Design review of a minibinder against a Rubritalea THAP4-like protein

The target is the THAP4-like heme-binding beta-barrel domain-containing protein from Rubritalea.

Target sequence, which may be one domain of the protein: MSGRGCRDCVSPVLMKTIWMLWMSVLMLGVATAGELPEVYKPFEKILGTWQGESVSEVTLDGEKQENTKILCRESYRYDEKLGVIVGEQEGISELNGEKQISLFRFVVAWDEKDQVFRGMMWLSEKVASHYEIKFKEGVLLSKGVSGKEGDEVHVSTVLEADEVLRSKGMLKFPAEKVEVKWVSTLKKVKP

Starting minibinder, 65 residues: DSDDKLAPILQYGFAAGWITNALLNLLRKKGFDDEADEFQKEFKGASEEDKEYLYEKMRRILKRR

The two are predicted to dock like this:
């Protein structure tokens, strides 16, 4: 009578092999799950969730309007399956006693062919704007590239003291006679 | 032929909210309070295409002065 007890379903050699494969998968999974490709390294400290305020100055037909404040929440993560940075932005403003909520999503992807980051942003259902994005001397520079001739869209973002995410933007739409300048100041939200 | 094409502006993140708020406030300042209230209500449920239309309507009313 062979010594095939309850454990004959899994031999000692097979158990060691399964254990070694399992440990290899776990170590590989941990290494790849949290690893950011080298090209995206400049974004590493920007990843996570950020909260704060954005204050804007709008000019319509050459006339400056009252400043507007929006409460902002922005989150960024690297999506390993897509190989891109994914973000969500939520803004809350108040107008005439009523809260207004906006939510939009964006993607930042490395364009290997053109050696530049490309951003795409849309509101929930269909509208997209496109950006070219560069990291230069610790500053993330975004330029809008989906507008009409003469339009200018420029945003700079810097991480101050690993604690404050500060952005400044300038938009000019000459045909519509609209200009916008804004400054946002966000602090990292702890888990 | 329309010269009031502000739709691309609405594509740039929070800028759409800032510009919309500025337009609504300007409408009220110029005495178009009823129109501003109506537009503000319409924006809450509007698709992005409908928001484009509303934005152009606000600019047209402001140009009537």
């Amino acid at each position: 009578m062979s010594g095939r007890g309850c454990r004959d379903c899994v031999s000692p050699v097979l158990m060691k092999t399964i254990w070694m494969l399992w440990m290899s998968v776990l170590m590989l999974g941990v290494a790849t799950a949290g690893e950011l490709p080298e090209v995206y390294k400049p974004f590493e400290k920007i990843l996570g969730t950020w909260q704060g305020e954005s204050v804007s100055e709008v000019t319509l037909d050459g006339e400056k309007q009252e400043n507007t404040k929006i409460l902002c929440r922005e989150s960024y993560r690297y999506d390993e399956k897509l190989g891109v940075i994914v973000g969500e932005q939520e803004g809350i403003s108040e107008l005439n006693g009523e809260k207004q909520i906006s939510l939009f999503r964006f993607v930042v992807a490395w364009d290997e062919k053109d050696q530049v980051f490309r951003g795409m942003m849309w509101l929930s259902e269909k509208v997209a704007s496109h950006y070219e994005i560069k990291f230069k001397e610790g500053v993330l520079l975004s330029k809008g590239v989906s507008g009409k001739e003469g339009d200018e869209v420029h945003v700079s973002t810097v991480l101050e003291a690993d604690e404050v995410l500060r952005s400044k933007g300038m938009l000019k739409f000459p045909a519509e006679k609209v200009e916008v300048k804004w400054v946002s100041t966000l602090k990292k939200v702890k888990p | 032929d329309s010269d009031d094409k502000l739709a691309p502006i609405l594509q740039y993140g929070f800028a759409a909210g800032w510009i919309t708020n500025a337009l609504l406030n300007l409408l009220r300042k110029k005495g178009f309070d009823d129109e501003a209230d109506e537009f503000q209500k319409e924006f809450k449920g509007a698709s992005e295409e409908d928001k484009e239309y509303l934005y152009e309507k606000m600019r047209r009313i402001l140009k009537r002065r």

None of these binders has been made or assayed, so every structure and every effect on binding is a prediction.

The first mutant, Q11N/F14P, scores about level with the starting design. In the binder's N-terminal loop, N11 keeps the backbone hydrogen bond to target S129 but gives up the packing of Q11 against target V127 and A128. In helix 1, F14 lies against target C72, Q89, E90, G91 and F104, whereas proline reaches only F104. Shedding so much contact at no clear cost suggests that the phenyl ring is dispensable, although the two edits could offset each other. The starting design remains the current lead.

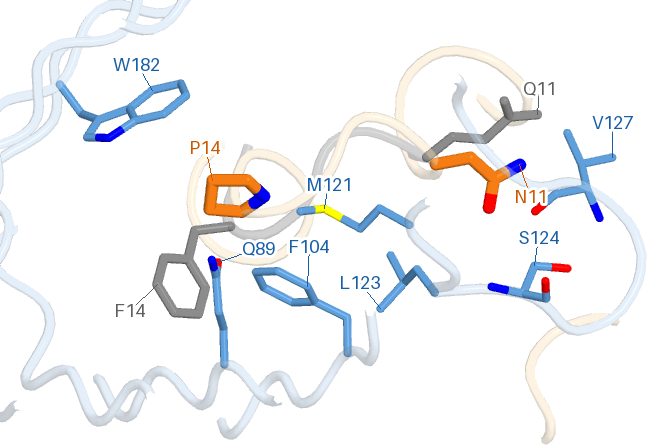
F14P and Q11N near target Q89, F104 and V127, with old side chains in gray, new ones in orange and target residues in blue. Dashes in these pictures mark polar contacts in a single prediction; a bond that most other predictions lack is treated as absent in the text.

K5R/W18M is favored by the calculation and becomes the current lead. Loop residue 5 is peripheral, grazing target K148 and E176 as lysine and only K148 as arginine. On helix 1, M18 retains the contacts of tryptophan with target S56, I70, V180 and W182, losing T68. A flexible methionine may fit this largely hydrophobic strand surface more easily than a rigid indole, but neither edit is tested alone.

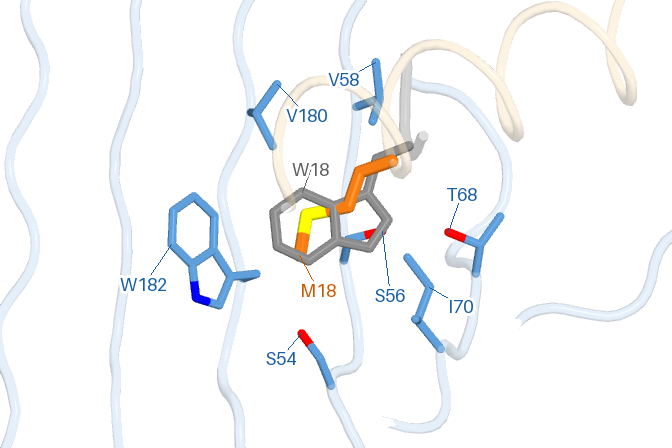
W18M among target S56, T68, I70, V180 and W182.

L62R scores below the current lead and is dropped. L62, in binder helix 3, has no persistent contact with the target, and the arginine mutant cannot be placed with confidence. The contacts do not explain the loss; one possibility is that leucine supports the binder's own fold.

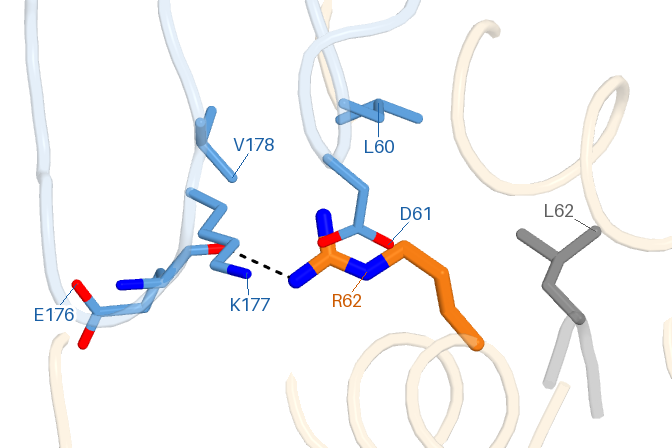
L62R with target L60, D61, E176 and V178.

I9M/E48F is expected to enhance affinity, and both edits are carried forward. In the binder loop, M9 keeps the contacts of isoleucine with target F173 and E176 and also reaches V178. In helix 3, E48 rests against target L123 and S124, while F48 rests against L123 and V127, a hydrophobic pair that plausibly suits a ring better than a carboxylate. The gain belongs to the two edits together, and comes despite the loss of a salt bridge between binder E49 and target K126.

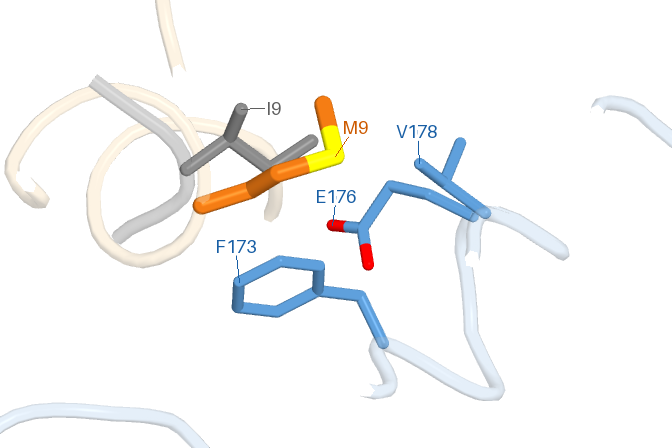
I9M beside target F173, E176 and V178.

R28Y is disfavored by the calculation and is not kept. On binder helix 1, both side chains lie against target N96, and tyrosine adds a hydrogen bond to it. Binder E49 also regains its salt bridge with target K126, but binder Q11 loses its packing against target S129. That distant loss may matter more than the added polar contacts.

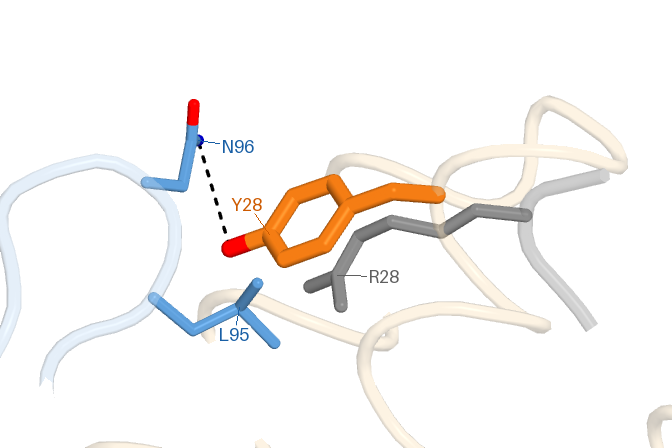
R28Y beside target L95 and N96.

N21I scores far below the current lead, which stands. N21, on helix 1, hydrogen-bonds to target S93 and leans on L95. Isoleucine cannot make that side-chain bond, and the binder adopts a different pose, with I21 against target I70, G91, I92 and S102. The asparagine probably helps set the register of the helix, since a hydrogen bond demands a particular geometry while a hydrophobic side chain can settle in many places.

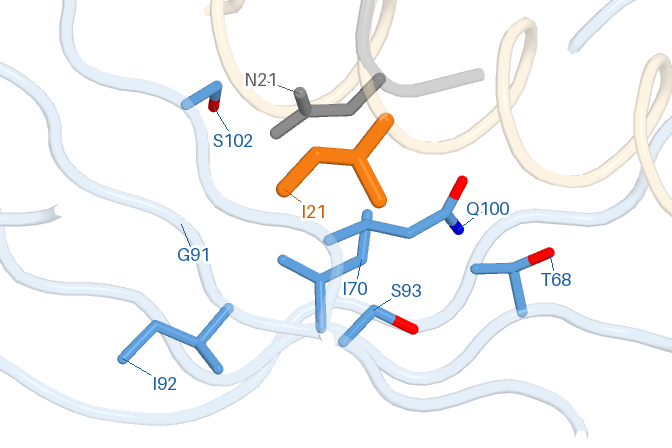
N21I near target I70, G91, I92, S93 and S102, with the old binder laid onto the new pose.

L10V/I19Y is expected to reduce affinity greatly, and neither edit is retained. Binder loop residue L10 only brushes target L123, whereas I19 on helix 1 sits against target V178 and V180. The mutant has no reliable pose. Tyrosine may be too bulky for the site on these valines, though a contribution from L10V cannot be excluded.

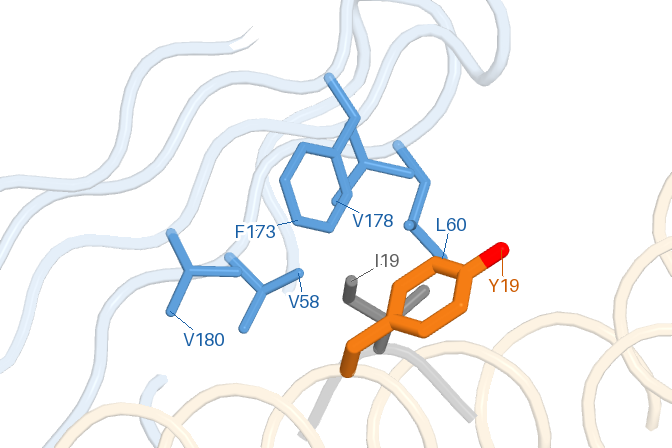
I19Y with target V58, L60, V178 and V180.

I19G is strongly disfavored by the calculation and is set aside. Glycine removes the side chain that meets target V178 and V180, and again no dependable binding mode emerges. It also tends to destabilize helices, so both packing and folding may suffer. Together with the previous mutant, this suggests that binder position 19 needs a medium-sized aliphatic residue.

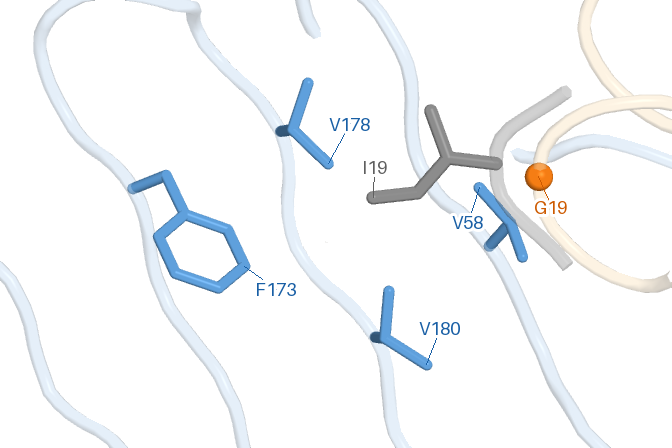
I19G with target V58, F173, V178 and V180.

L24I/K44M leaves predicted affinity essentially unchanged, so the current lead stays. On binder helix 1, isoleucine meets target L95 as leucine does. At loop position 44, a salt bridge to target E98 gives way to methionine packing against target Q100, and elsewhere binder Q11 gains contact with target V127. This looks like a conservative swap combined with an even trade.

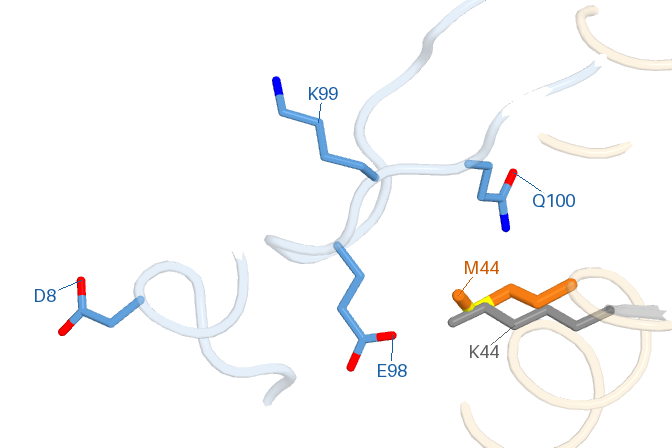
K44M near target E98, K99 and Q100.

F14N scores above the current lead and is adopted. F14 packs against target Q89, E90, G91 and F104, while the smaller N14 only skims target Q89, F104, M121, Y131 and W182. No firm new contact accounts for the gain. The site is partly polar, so an amide may suit it better, or removing the ring may relieve crowding. Either reading fits the earlier tolerance of proline in Q11N/F14P.

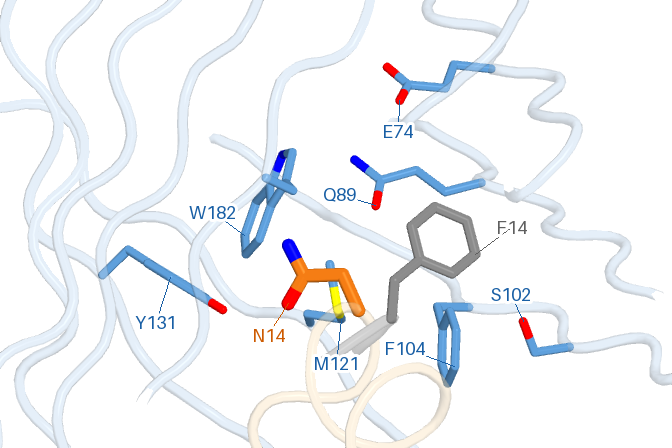
F14N among target Q89, F104, M121, Y131 and W182.

Q11K is expected to reduce affinity sharply and is discarded. In the current lead, Q11 ties the binder loop to target S129 through a backbone hydrogen bond, and also bonds to both the side chain and the backbone of target S146. Lysine instead turns to target F173 and forms a salt bridge with E176. The pose shifts, with binder P8 leaving target K148 and binder M9 leaving target F173 and E176. The new charge pair and some fresh packing elsewhere apparently cannot replace the original seating of the loop.

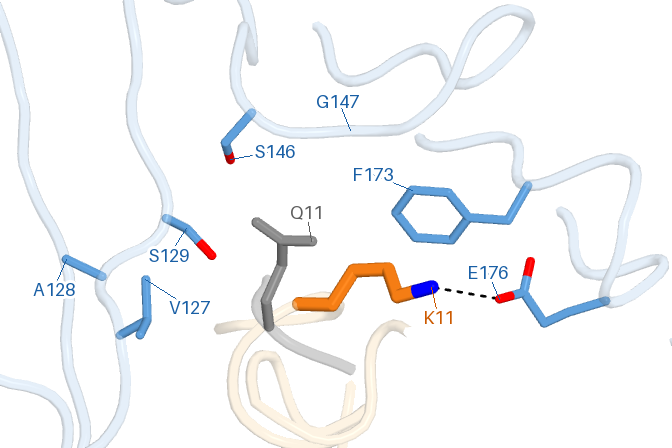
Q11K with target S129, S146, F173 and E176.

P8F/R28K scores far below the current lead and goes no further. P8 touches target K148, whereas F8 moves against target S146, V153 and F173, which binder Y12 also uses. K28 exchanges packing on target N96 for a hydrogen bond. As the pose shifts, binder R5 gains a salt bridge to target E176, but binder Q11 loses its hydrogen bonds to target S129 and S146. Replacing a rigid proline with a large aromatic group may disrupt the loop, although this mutant alone cannot separate the edits.

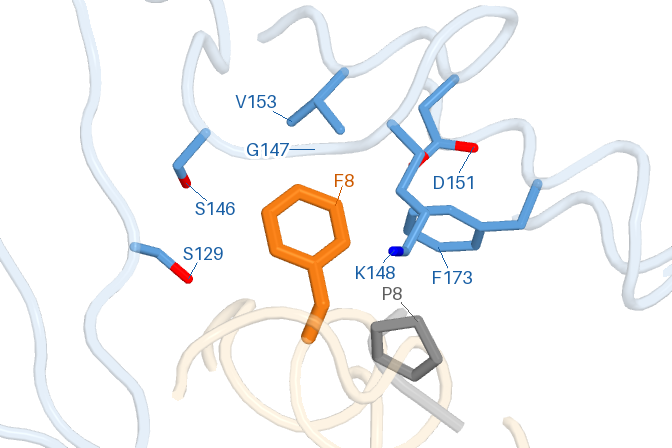
P8F near target S146, K148, V153 and F173.

R28Y, now made on the lead carrying N14, is strongly disfavored by the calculation and again left out. Tyrosine lies against target N96 as arginine does, this time without a hydrogen bond. Binder Q11 loses its packing on target S146 and its bond to that residue's backbone. Both R28Y mutants thus loosen Q11 in the models, though the local contacts do not show why.

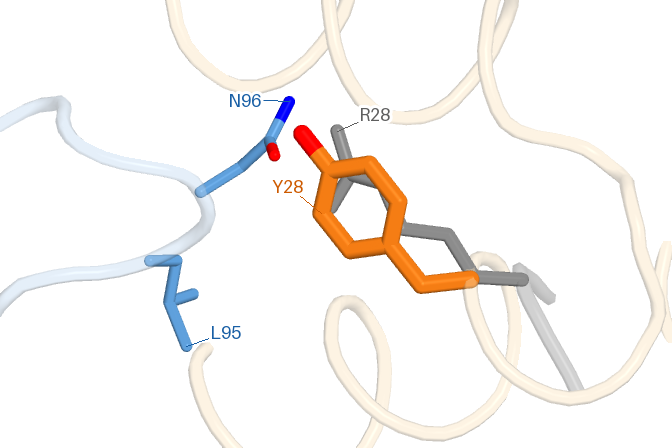
R28Y with target L95 and N96.

For Y12G/N14D, the expectation is a large reduction in affinity, and the current lead is retained. Binder Y12 fills a site lined by target S129, Y131, G144, G147, V153 and F173, hydrogen-bonding to S146 and the G147 backbone. Without the ring the pose shifts, and the G12 backbone bonds to target S54 and E74. D14 replaces the light contacts of asparagine with a hydrogen bond to target S102, while binder P8 and M9 lose packing. Emptying the tyrosine site is a likely cause, but the new negative charge may also cost something.

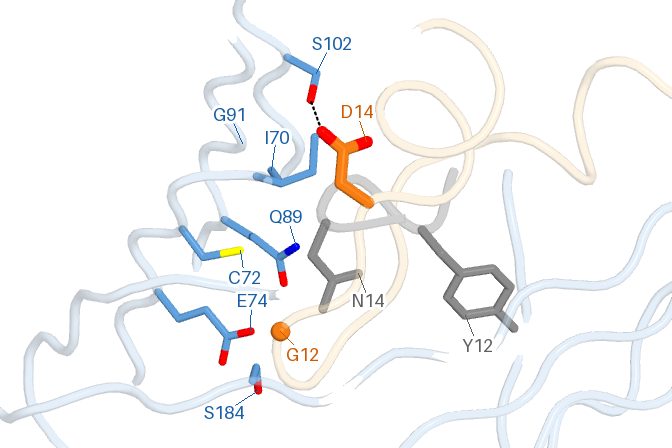
Y12G and N14D near target E74, Q89 and S102, with the old binder laid onto the new pose.

G17L is expected to enhance affinity and joins the current lead. G17, on helix 1, makes no lasting contact, whereas leucine reaches target I70, G91, I92 and Q100. It probably fills vacant space against the strands, and its higher helix propensity may help as well. Binder N14 gains a backbone hydrogen bond to target Q89, and binder P8 reaches target E176. Binder Q11 gives up some contact with target S146 and picks up L123, so losses at S146 are not always decisive.

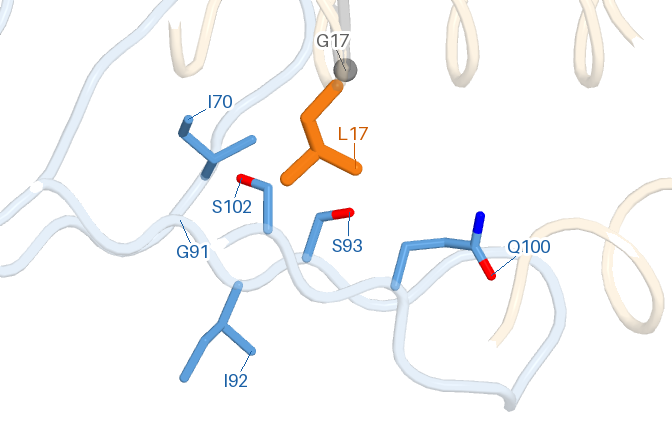
G17L against target I70, G91, I92 and Q100.

The calculation strongly disfavors Y12H/L62R, and neither edit is kept. H12 hydrogen-bonds to target Y131 and packs with Y131, V153, L171 and F173, but lacks the bonds of tyrosine to target S146 and G147. Binder R5, P8 and Q11 each lose packing too. R62 forms a salt bridge with target D61, yet L62R was disfavored alone on an earlier lead, so both edits may share the blame.

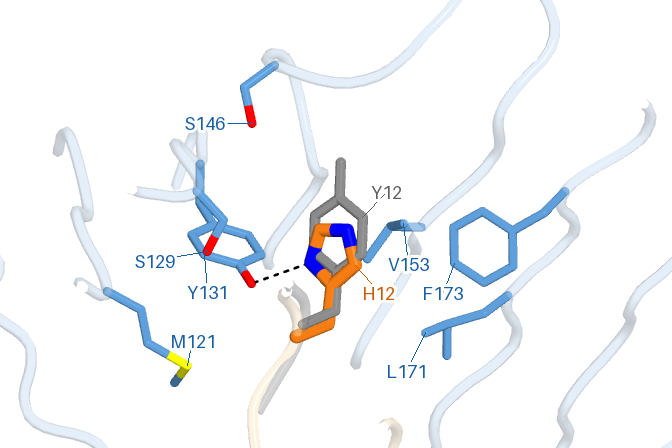
Y12H among target Y131, S146, V153, L171 and F173.

Y12M scores far below the current lead and is not adopted. Methionine preserves packing with target S129, V153 and F173 but loses Y131 and the hydrogen bonds to S146 and G147. Binder R5, P8 and Q11 again lose packing, against target V127, E176 and S129 respectively. This single edit suggests that hydrophobic bulk is not enough. Unlike glycine, histidine or methionine, tyrosine offers a ring with a hydroxyl at its far end, which seems to organize the surrounding loop.

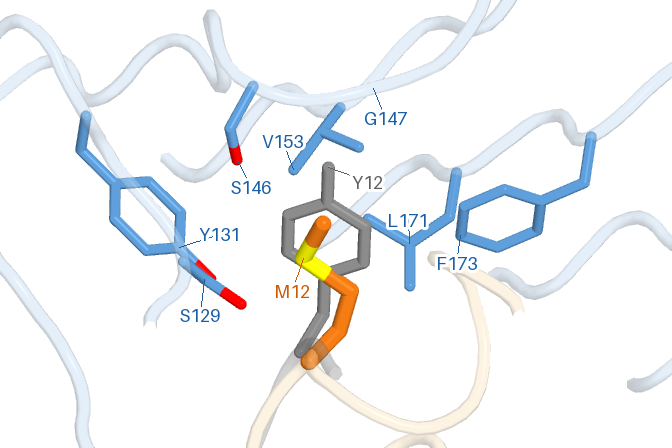
Y12M among target S129, Y131, S146, G147, V153 and F173.

R28K is neither favored nor disfavored to any clear degree, and arginine stays. Lysine keeps the contact with target N96. Binder Q40 takes over from binder D37 in hydrogen-bonding to N96, amid other small exchanges. A long, flexible cation appears sufficient here, which points to P8F as the likelier problem in P8F/R28K, although that pair was made on an earlier lead.

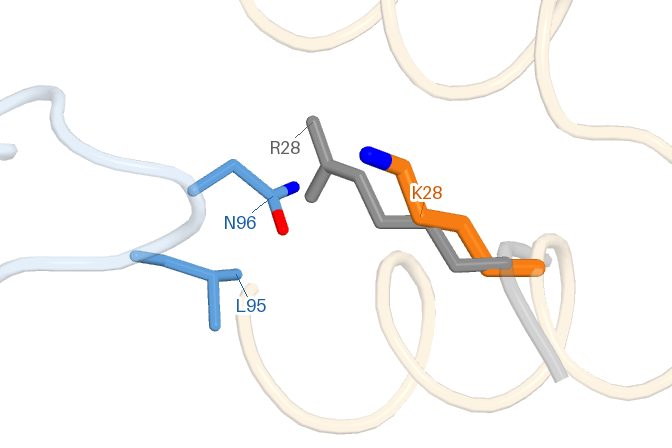
R28K beside target L95 and N96.

The best design overall is K5R/I9M/F14N/G17L/W18M/E48F, which scores far above the starting design and has a confidently predicted interface.

Its sequence is: DSDDRLAPMLQYGNAALMITNALLNLLRKKGFDDEADEFQKEFKGASFEDKEYLYEKMRRILKRR

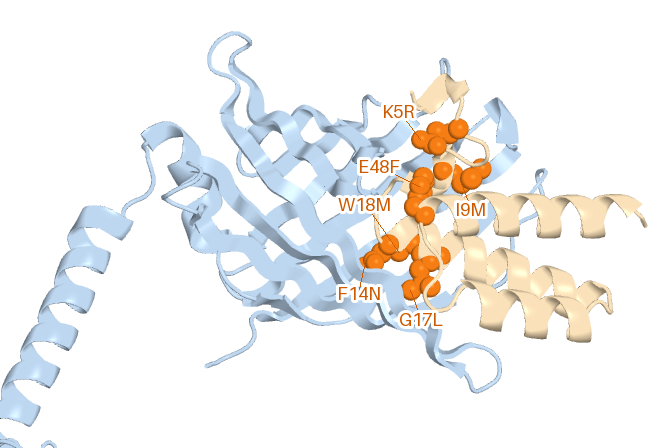
The whole final complex, with the target in pale blue, the binder in pale orange and side chains that differ from the start as orange spheres.

The predictions favor a binder that holds this target through a precisely seated N-terminal loop and helix 1. In the loop, they favor tyrosine at position 12, packed against target Y131, V153 and F173 and bonded to S146 and G147, and glutamine at 11, bonded to target S129 and S146. Asparagine at 11 appears tolerable, though only a paired edit supports this. Proline at 8 and methionine at 9 complete the loop's contact with target K148, F173, E176 and V178.

On helix 1, the calculation prefers moderate hydrophobic side chains interspersed with small amides. Binder L17 covers target I70, G91 and I92, binder M18 meets target I70 and W182, and binder I19 sits on target V178 and V180. In the final model, binder N14 hydrogen-bonds to target Q89, E90, G91 and S102, and binder N21 to target S93. Arginine or lysine serves at binder position 28, and F48 on helix 3 covers target L123 and V127. Support for binder R5, M9, M18 and F48 comes only from paired edits.

The predictions argue against replacing binder Y12, and against lysine at 11, glycine at 19, isoleucine at 21, tyrosine at 28 and arginine at 62. Aromatic residues at 8 and 19 are also suspect, on the evidence of double mutants. An added salt bridge or hydrogen bond is no assurance of better predicted affinity, and every mutant that moves the binder out of its pose is disfavored.